Nanobody designs against a DGC domain-containing protein

An exposed alanine on a target helix lies in the middle of this site, ringed by the starting nanobody's aromatic side chains and flanked by charged residues and accessible backbone. The target is a DGC domain-containing protein from Thermodesulfitimonas autotrophica, possibly just one domain of it. All structures here are models, and every effect on binding is predicted from them, not measured.

Target: MEKQDGHRVAIFTCAGGSNTGQTANAAGVKLAQAGLGYLACLAGVGAGAENTLKKLAQAQKVVVIDGCPVACAKGMLEKAGVKVDCHVEVMALGVKKDLGVLVPDPAAVARVCEAVKEEMERRGSKAE

Starting nanobody: EVQLVESGGGLVQAGGSLRLSCVASGITLGNGYNAWYRQPPGNERDWVATILRRRTFYADSVKGRFTVSRDNAKNTLYLQMNSLEPEDTATYYCWDRNANIWGQGTLVTVSS

Co-folded model of the target and the binder:
Amino acid sequence: MEKQDGHRVAIFTCAGGSNTGQTANAAGVKLAQAGLGYLACLAGVGAGAENTLKKLAQAQKVVVIDGCPVACAKGMLEKAGVKVDCHVEVMALGVKKDLGVLVPDPAAVARVCEAVKEEMERRGSKAE
Amino acid sequence: EVQLVESGGGLVQAGGSLRLSCVASGITLGNGYNAWYRQPPGNERDWVATILRRRTFYADSVKGRFTVSRDNAKNTLYLQMNSLEPEDTATYYCWDRNANIWGQGTLVTVSS
């Protein structure tokens, strides 16, 4: 396992039923497939699922992508005793909520992915 | 100032036991996320055990032999190590994930 192995970074996303929530999830999927981390199960944290928590127990960094300012995913992790290292809100990047369309705009997904990568780089430099 | 200080390391024969302590100051461990890692000589730091709130998790290599616990009254994290093997030889580090603070480590040497 490399230091940049996906198991060291847990990526959580909003599971909401809006285009902004779907954009958060799509970004999380792309980042996980690109090797930034693994896509973790937010529902498993809420349910106390053993396998979810065991993987989280090995995670060195926690990334959360929320669709909106309510920040439900971040809130769930904080209630579980887990500080979020990188938090990105889709709407804060200028993505508007669109009630008629759940399929995320690829340009918006790309913007979220870049914001996560930038935030991870900033925190890595600051920690050093 | 926030720091974690490990103690309890030393030389022990295979089959023996040791208890490591990690005293926290400047932060409260509480119901947080605390872990033990170890770095064998010449190798990368490996995960050993985590206590997250009331749940504990272990690397397969130490499950059944090591026990992680936390005493909130003493603000101290423990690692009880039983049935030690030469492969357990390493510097052991205490970590508070949420504050991202590591201790300086305590050396455990297990002789055959």

Numbering is sequential along each chain, with no antibody scheme. Changes are always in the nanobody, and target residues are labelled as such. The central alanine is target A57, surrounded by the nanobody's Y33 (CDR1), W47 (framework), T50 and F57 (CDR2). Framework D60 pairs with target K54, and CDR3 reaches a strand and loop around target V62 and K83. Each candidate is built on and compared with the template, the best design so far.

1. F57S + R97F + N98T. Predicted affinity falls sharply. In the template, F57 covers target L53, K54 and A57. In CDR3, R97 forms a salt bridge with target D85, and N98 hydrogen-bonds to the backbone of target G81 and K83. Serine offers little hydrophobic surface and phenylalanine no charge, but the candidate has no reliable pose, so its contacts are unknown. The starting design remains the template.

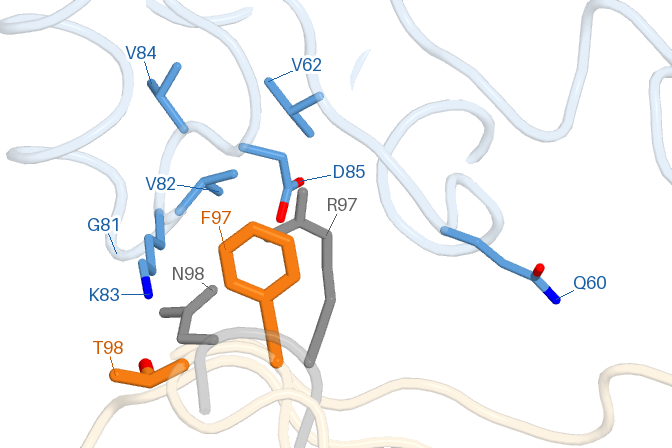
R97F + N98T laid onto the template's pose near target G81, K83 and D85, with old side chains gray, new ones orange and target residues blue. In every panel, a dashed line is a polar contact in that particular model; a bond that most other predictions lack is treated as absent in the text.

2. Y33H + F57M + W95V comes out far behind in the prediction. Y33 normally hydrogen-bonds to the backbone of target L56, A57 and A59, while W95 in CDR3 rests against target Q60. Shrinking or removing these aromatic rings together may leave too little fitted surface, though the modelled complex is too uncertain to show it.

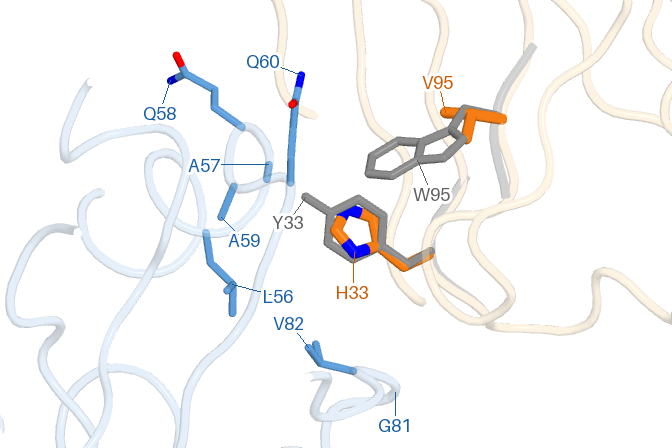
Y33H + W95V overlaid on the template's pose beside target A57, A59 and Q60.

3. With Y33I + F57R + R97I, computed binding goes down steeply. Isoleucine can replace neither Y33's hydrogen bonding nor R97's salt bridge, and an arginine at 57 would bring positive charge near target K54. These are inferences from the template, since the candidate finds no convincing placement.

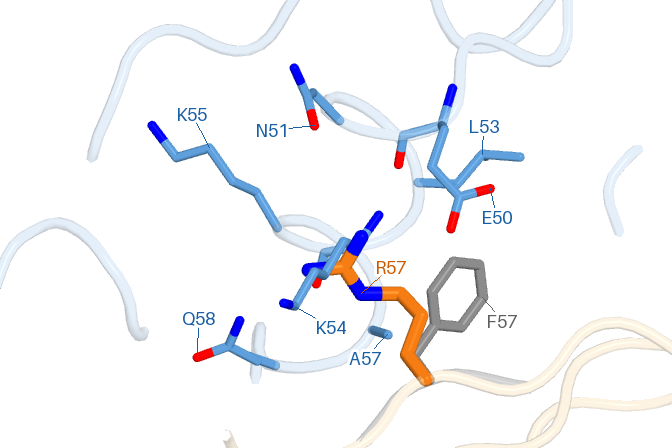
F57R set onto the template's pose among target E50, L53, K54 and A57.

4. F57L + Y58W + R97K is predicted to be strongly deleterious. CDR2 Y58 only grazes target K54 in the template. Lysine keeps R97's charge but lacks the broad guanidinium that can engage both target D85 and the K83 backbone. No dependable pose emerges, and the loss cannot be assigned to one change.

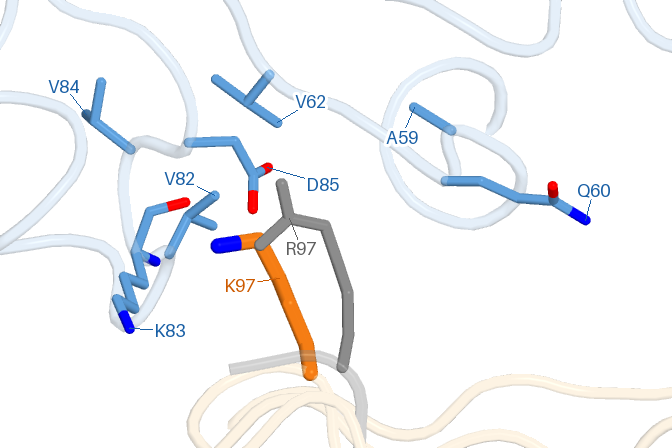
R97K superposed on the template's pose near target V62, K83 and D85.

5. F57L alone makes predicted affinity fall a long way, and the pose becomes uncertain. Leucine is hydrophobic but smaller than phenylalanine, so this template appears to need the ring's coverage of target L53, K54 and A57. The same change could be enough to account for candidate 4.

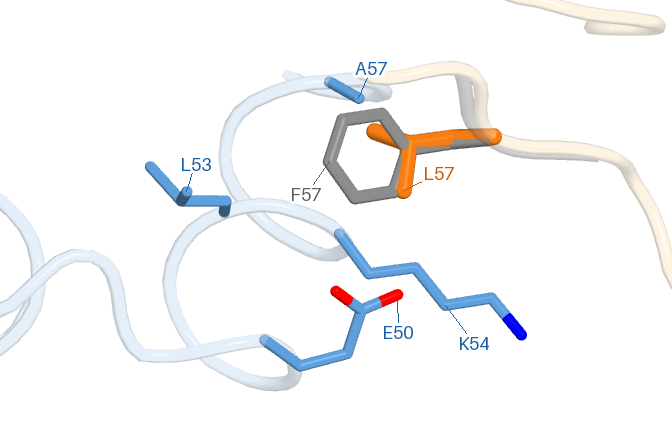
F57L placed on the template's pose against target L53, K54 and A57.

6. T50V + R55P + R97Y finishes far behind in the prediction. Valine lacks the hydroxyl T50 offers to the backbone of target A57. Proline cannot reproduce the hydrogen bond from CDR2 R55 to the backbone of target G48, and tyrosine gives up the charge facing target D85. Lost polar anchors are a plausible cause, but there is no trustworthy pose to check.

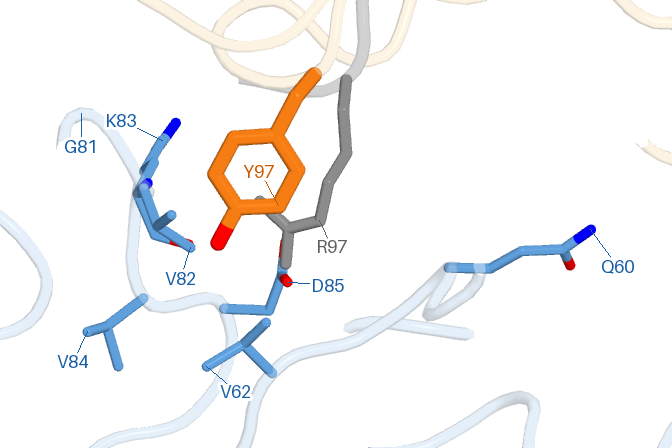
R97Y overlaid on the template's pose beside target V62, K83 and D85.

7. For R55Q + F57L + R97W, computed binding drops heavily. The candidate removes positive charge at both ends of the interface and has no settled pose. It also contains F57L, already costly in the prediction by itself, so it says little about glutamine or tryptophan.

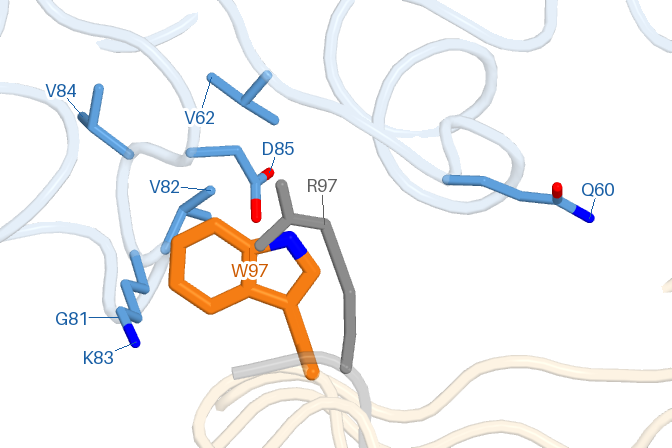
R97W laid onto the template's pose near target V62, K83 and D85.

8. Y33L + R53Q + F57S is predicted to be deleterious, though less severely than the earlier candidates. In the template, CDR2 R53 hydrogen-bonds to the backbone of target K79 and leans on target A80. Glutamine has a shorter reach, and aromatic rings around target A57 are lost too. The pose is unreliable, leaving the milder decline unexplained. The template is still the starting design.

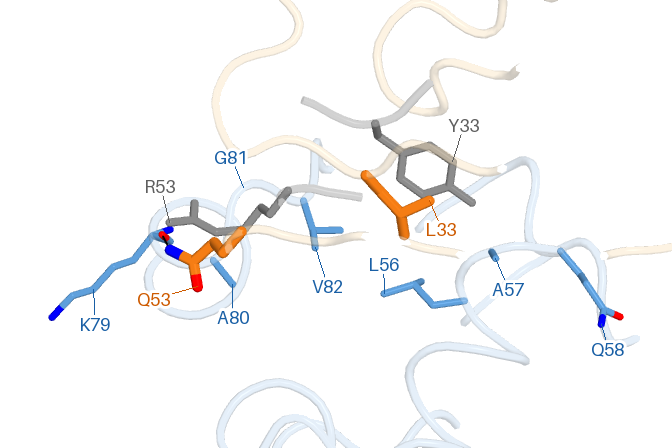
Y33L + R53Q with target A57, K79, A80 and V82.

9. Y33F. Predicted affinity rises sharply. Removing the hydroxyl ends the hydrogen bonds to the backbone of target L56, A57 and A59, but the ring stays on target A57 and now meets target V82. W47 also gains contact with target K54. Apparently a nonpolar side chain settles into this patch well enough to outweigh the lost bonds. This candidate becomes the template.

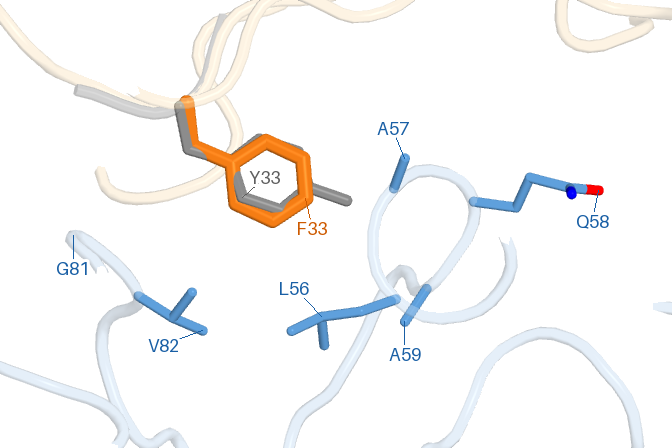
Y33F beside target L56, A57, A59 and V82.

10. F57Q sends computed binding far down. The template's F57 now spans target E50 as well as L53, K54 and A57. Glutamine keeps touching the last three and hydrogen-bonds to target E50, while F33 picks up target L56 and CDR2 L52 picks up target G81. The contacts alone do not explain the drop, though a polar amide may cover this helix face less well than a ring.

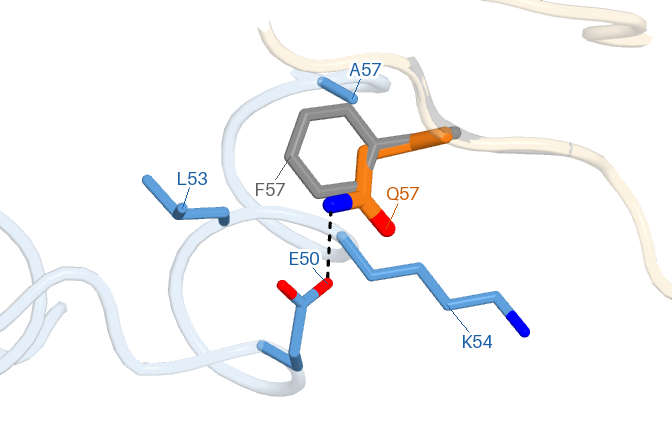
F57Q against target E50, L53, K54 and A57.

11. T50F + R97E + N98I comes out far behind in the prediction. A bulky ring replaces the small threonine beside target A57, glutamate would face the like-charged target D85, and isoleucine has no amide for the backbone of target G81 and K83. Any of these could matter, and the model cannot place the candidate with confidence. The Y33F design remains the template.

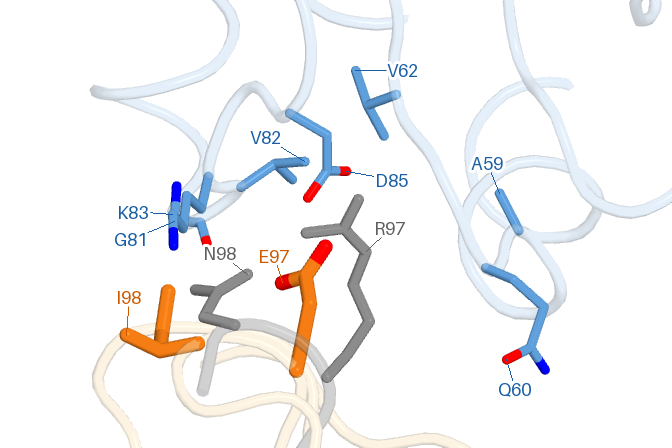
R97E + N98I superposed on the template's pose near target G81, K83 and D85.

12. F33P + R53K + A99N is predicted to be beneficial. Proline leaves target A57 but keeps target V82, from which L52 withdraws. K53 retains arginine's hydrogen bond to the backbone of target K79 and its contact with target A80. Position 99 in CDR3 makes no lasting target contact before or after. R97 gains a hydrogen bond to the backbone of target A59, perhaps through a slight reseating of the nanobody. No single change can take the credit, and all three enter the new template.

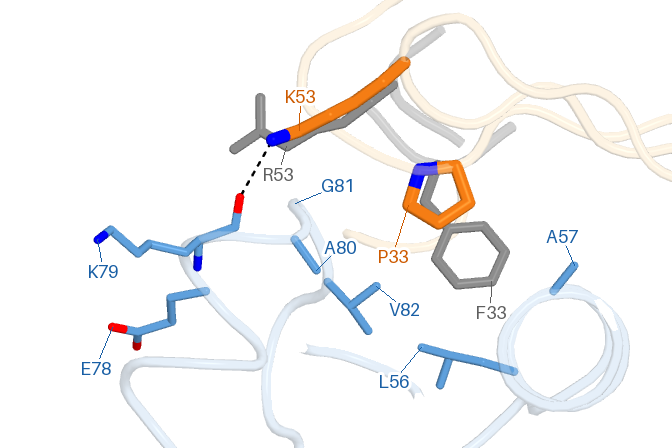
R53K + F33P with target A57, K79, A80 and V82.

13. With F57M + W95H + R97W, predicted affinity falls steeply. The candidate trades F57's ring for a flexible chain and shrinks the side chain against target Q60. It also removes the arginine linking target D85 and the backbone of target A59 and K83. Weakening CDR2 and CDR3 together may be the cause, but the pose is unresolved.

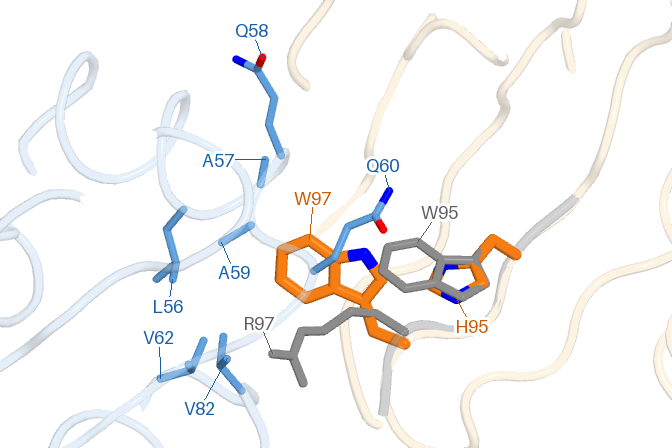
R97W + W95H overlaid on the template's pose around target A59, Q60 and V62.

14. G32T + L52V + F57A. Computed binding goes down by a wide margin. In the template, CDR1 G32 only brushes target G81, and L52 lightly meets target A80 and V82. Alanine at 57 would uncover much of the helix face, making it the likeliest cause, although the changes are not separated and no credible pose results.

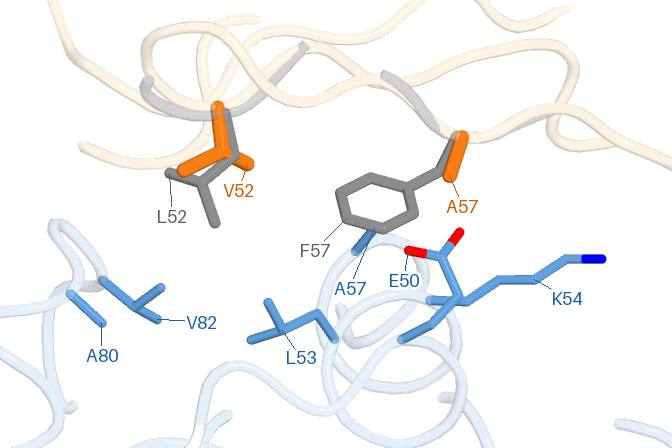
F57A + L52V set onto the template's pose near target L53, K54, A80 and V82.

15. F57L, on the current template, is predicted to be about neutral. Leucine keeps target L53 and K54 but loses E50 and A57. T50's hydrogen bond to the backbone of target A57 disappears, as does a salt bridge that R55 makes with target E50 in this template. The nanobody's K63 pairs with that glutamate instead, which may compensate. Set beside candidate 5, this shows that a change's effect depends on its background. The template keeps F57.

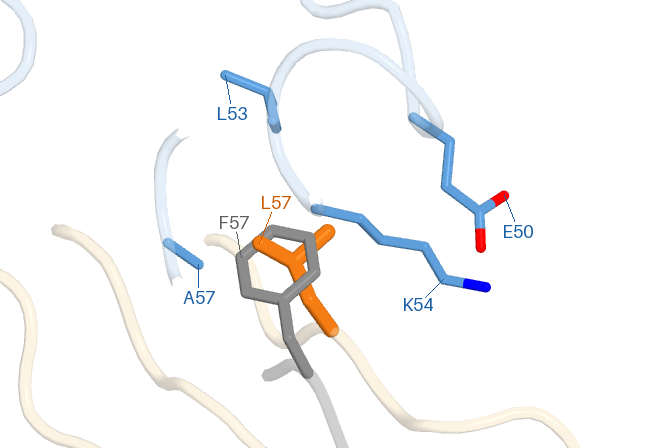
F57L beside target E50, L53, K54 and A57.

16. L52E makes predicted affinity fall sharply. Like leucine, the glutamate barely reaches the target, skimming A80 and G81. Elsewhere, K53 loses target A80, F57 loses target E50, and R97 loses its bond to the backbone of target A59. The nanobody's E44 also comes close to the like-charged target E2. An acid with no positive partner on the target may be shifting the whole interface.

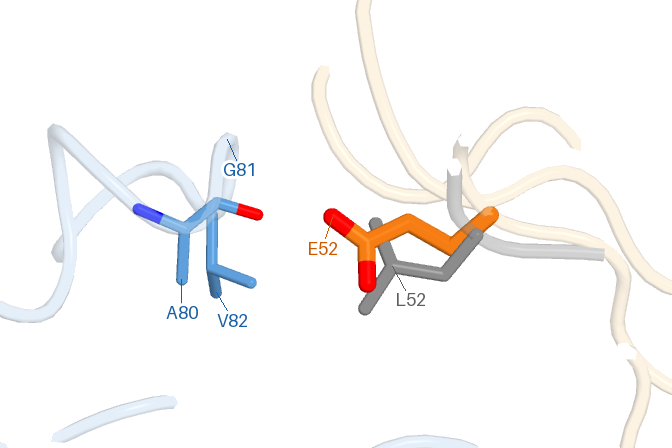
L52E next to target A80, G81 and V82.

17. T50Y + R55I + W95R is strongly deleterious in the prediction. Tyrosine may crowd target A57, isoleucine cannot keep R55's bonds to target E50 and the G48 backbone, and arginine replaces the ring against target Q60. With the pose in doubt, these remain possibilities.

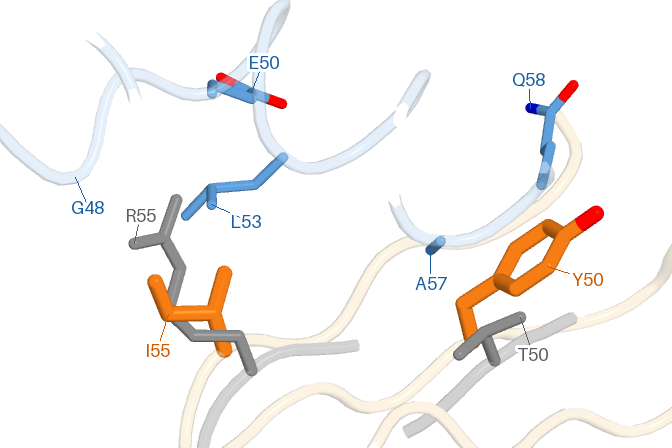
T50Y + R55I laid onto the template's pose among target G48, E50 and A57.

18. R55E + F57N + Y58I. Computed binding goes far down. E55 loses the bonds to target G48 and E50 and only grazes target L53. N57 holds just target K54, and I58 has no steady contact. L52 gains target L53, but T50 and K53 lose their backbone hydrogen bonds and D60 its salt bridge to target K54. Charge reversal near target E50 and loss of the ring probably loosen CDR2 together.

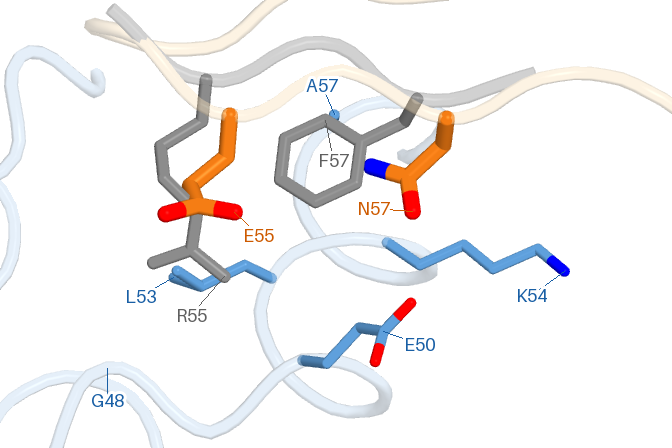
F57N + R55E with target G48, E50, L53 and K54.

19. K53M comes out behind in the prediction. Methionine still lies against target A80, and L52 regains target V82, but the hydrogen bond to the backbone of target K79 is gone. Arginine and lysine both make that bond, suggesting that this position benefits from a positively charged donor at its tip. The template is unchanged.

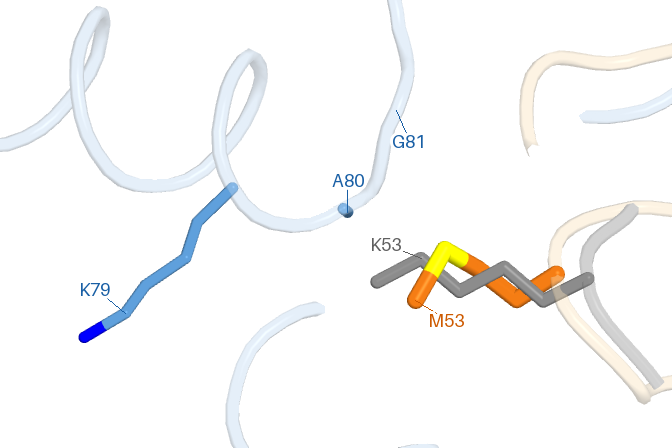
K53M beside target K79, A80 and G81.

The best design overall is candidate 12, which differs from the start by Y33P + R53K + A99N. It comes out far ahead of the start in the prediction, with moderate confidence in its modelled interface.

Final nanobody: EVQLVESGGGLVQAGGSLRLSCVASGITLGNGPNAWYRQPPGNERDWVATILKRRTFYADSVKGRFTVSRDNAKNTLYLQMNSLEPEDTATYYCWDRNNNIWGQGTLVTVSS

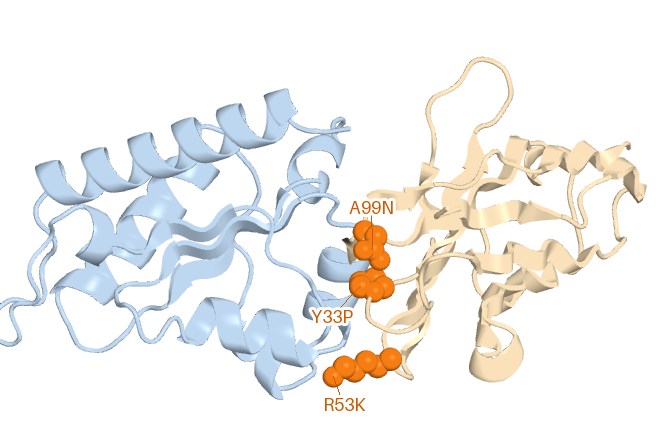
The whole final complex, with the target pale blue, the nanobody pale orange and side chains that differ from the start as orange spheres.

The predictions favor a binder that covers the target's helix face from E50 to A57 with hydrophobic surface and bonds to the backbone and charges around it. Phenylalanine at nanobody position 57 is the most dependable cover: leucine is tolerated in only one of two backgrounds, and glutamine is strongly disfavored. At 33, they favor a nonpolar side chain reaching target V82, either phenylalanine or, alongside R53K + A99N, proline. At 53 they favor a long, basic donor for the backbone of target K79.

The other modelled anchors are T50 at target A57, R55 at target G48 and E50, W95 at target Q60, R97 at target A59, K83 and D85, and N98 at the backbone of target G81 and K83. These were changed only in combinations, all unfavorable in the prediction, so keeping them is prudent although their individual worth is unknown. Framework W47 and D60, both at target K54, were never varied. The predictions argue against an acid at 52, losing the donor at 53, and replacing several anchors at once.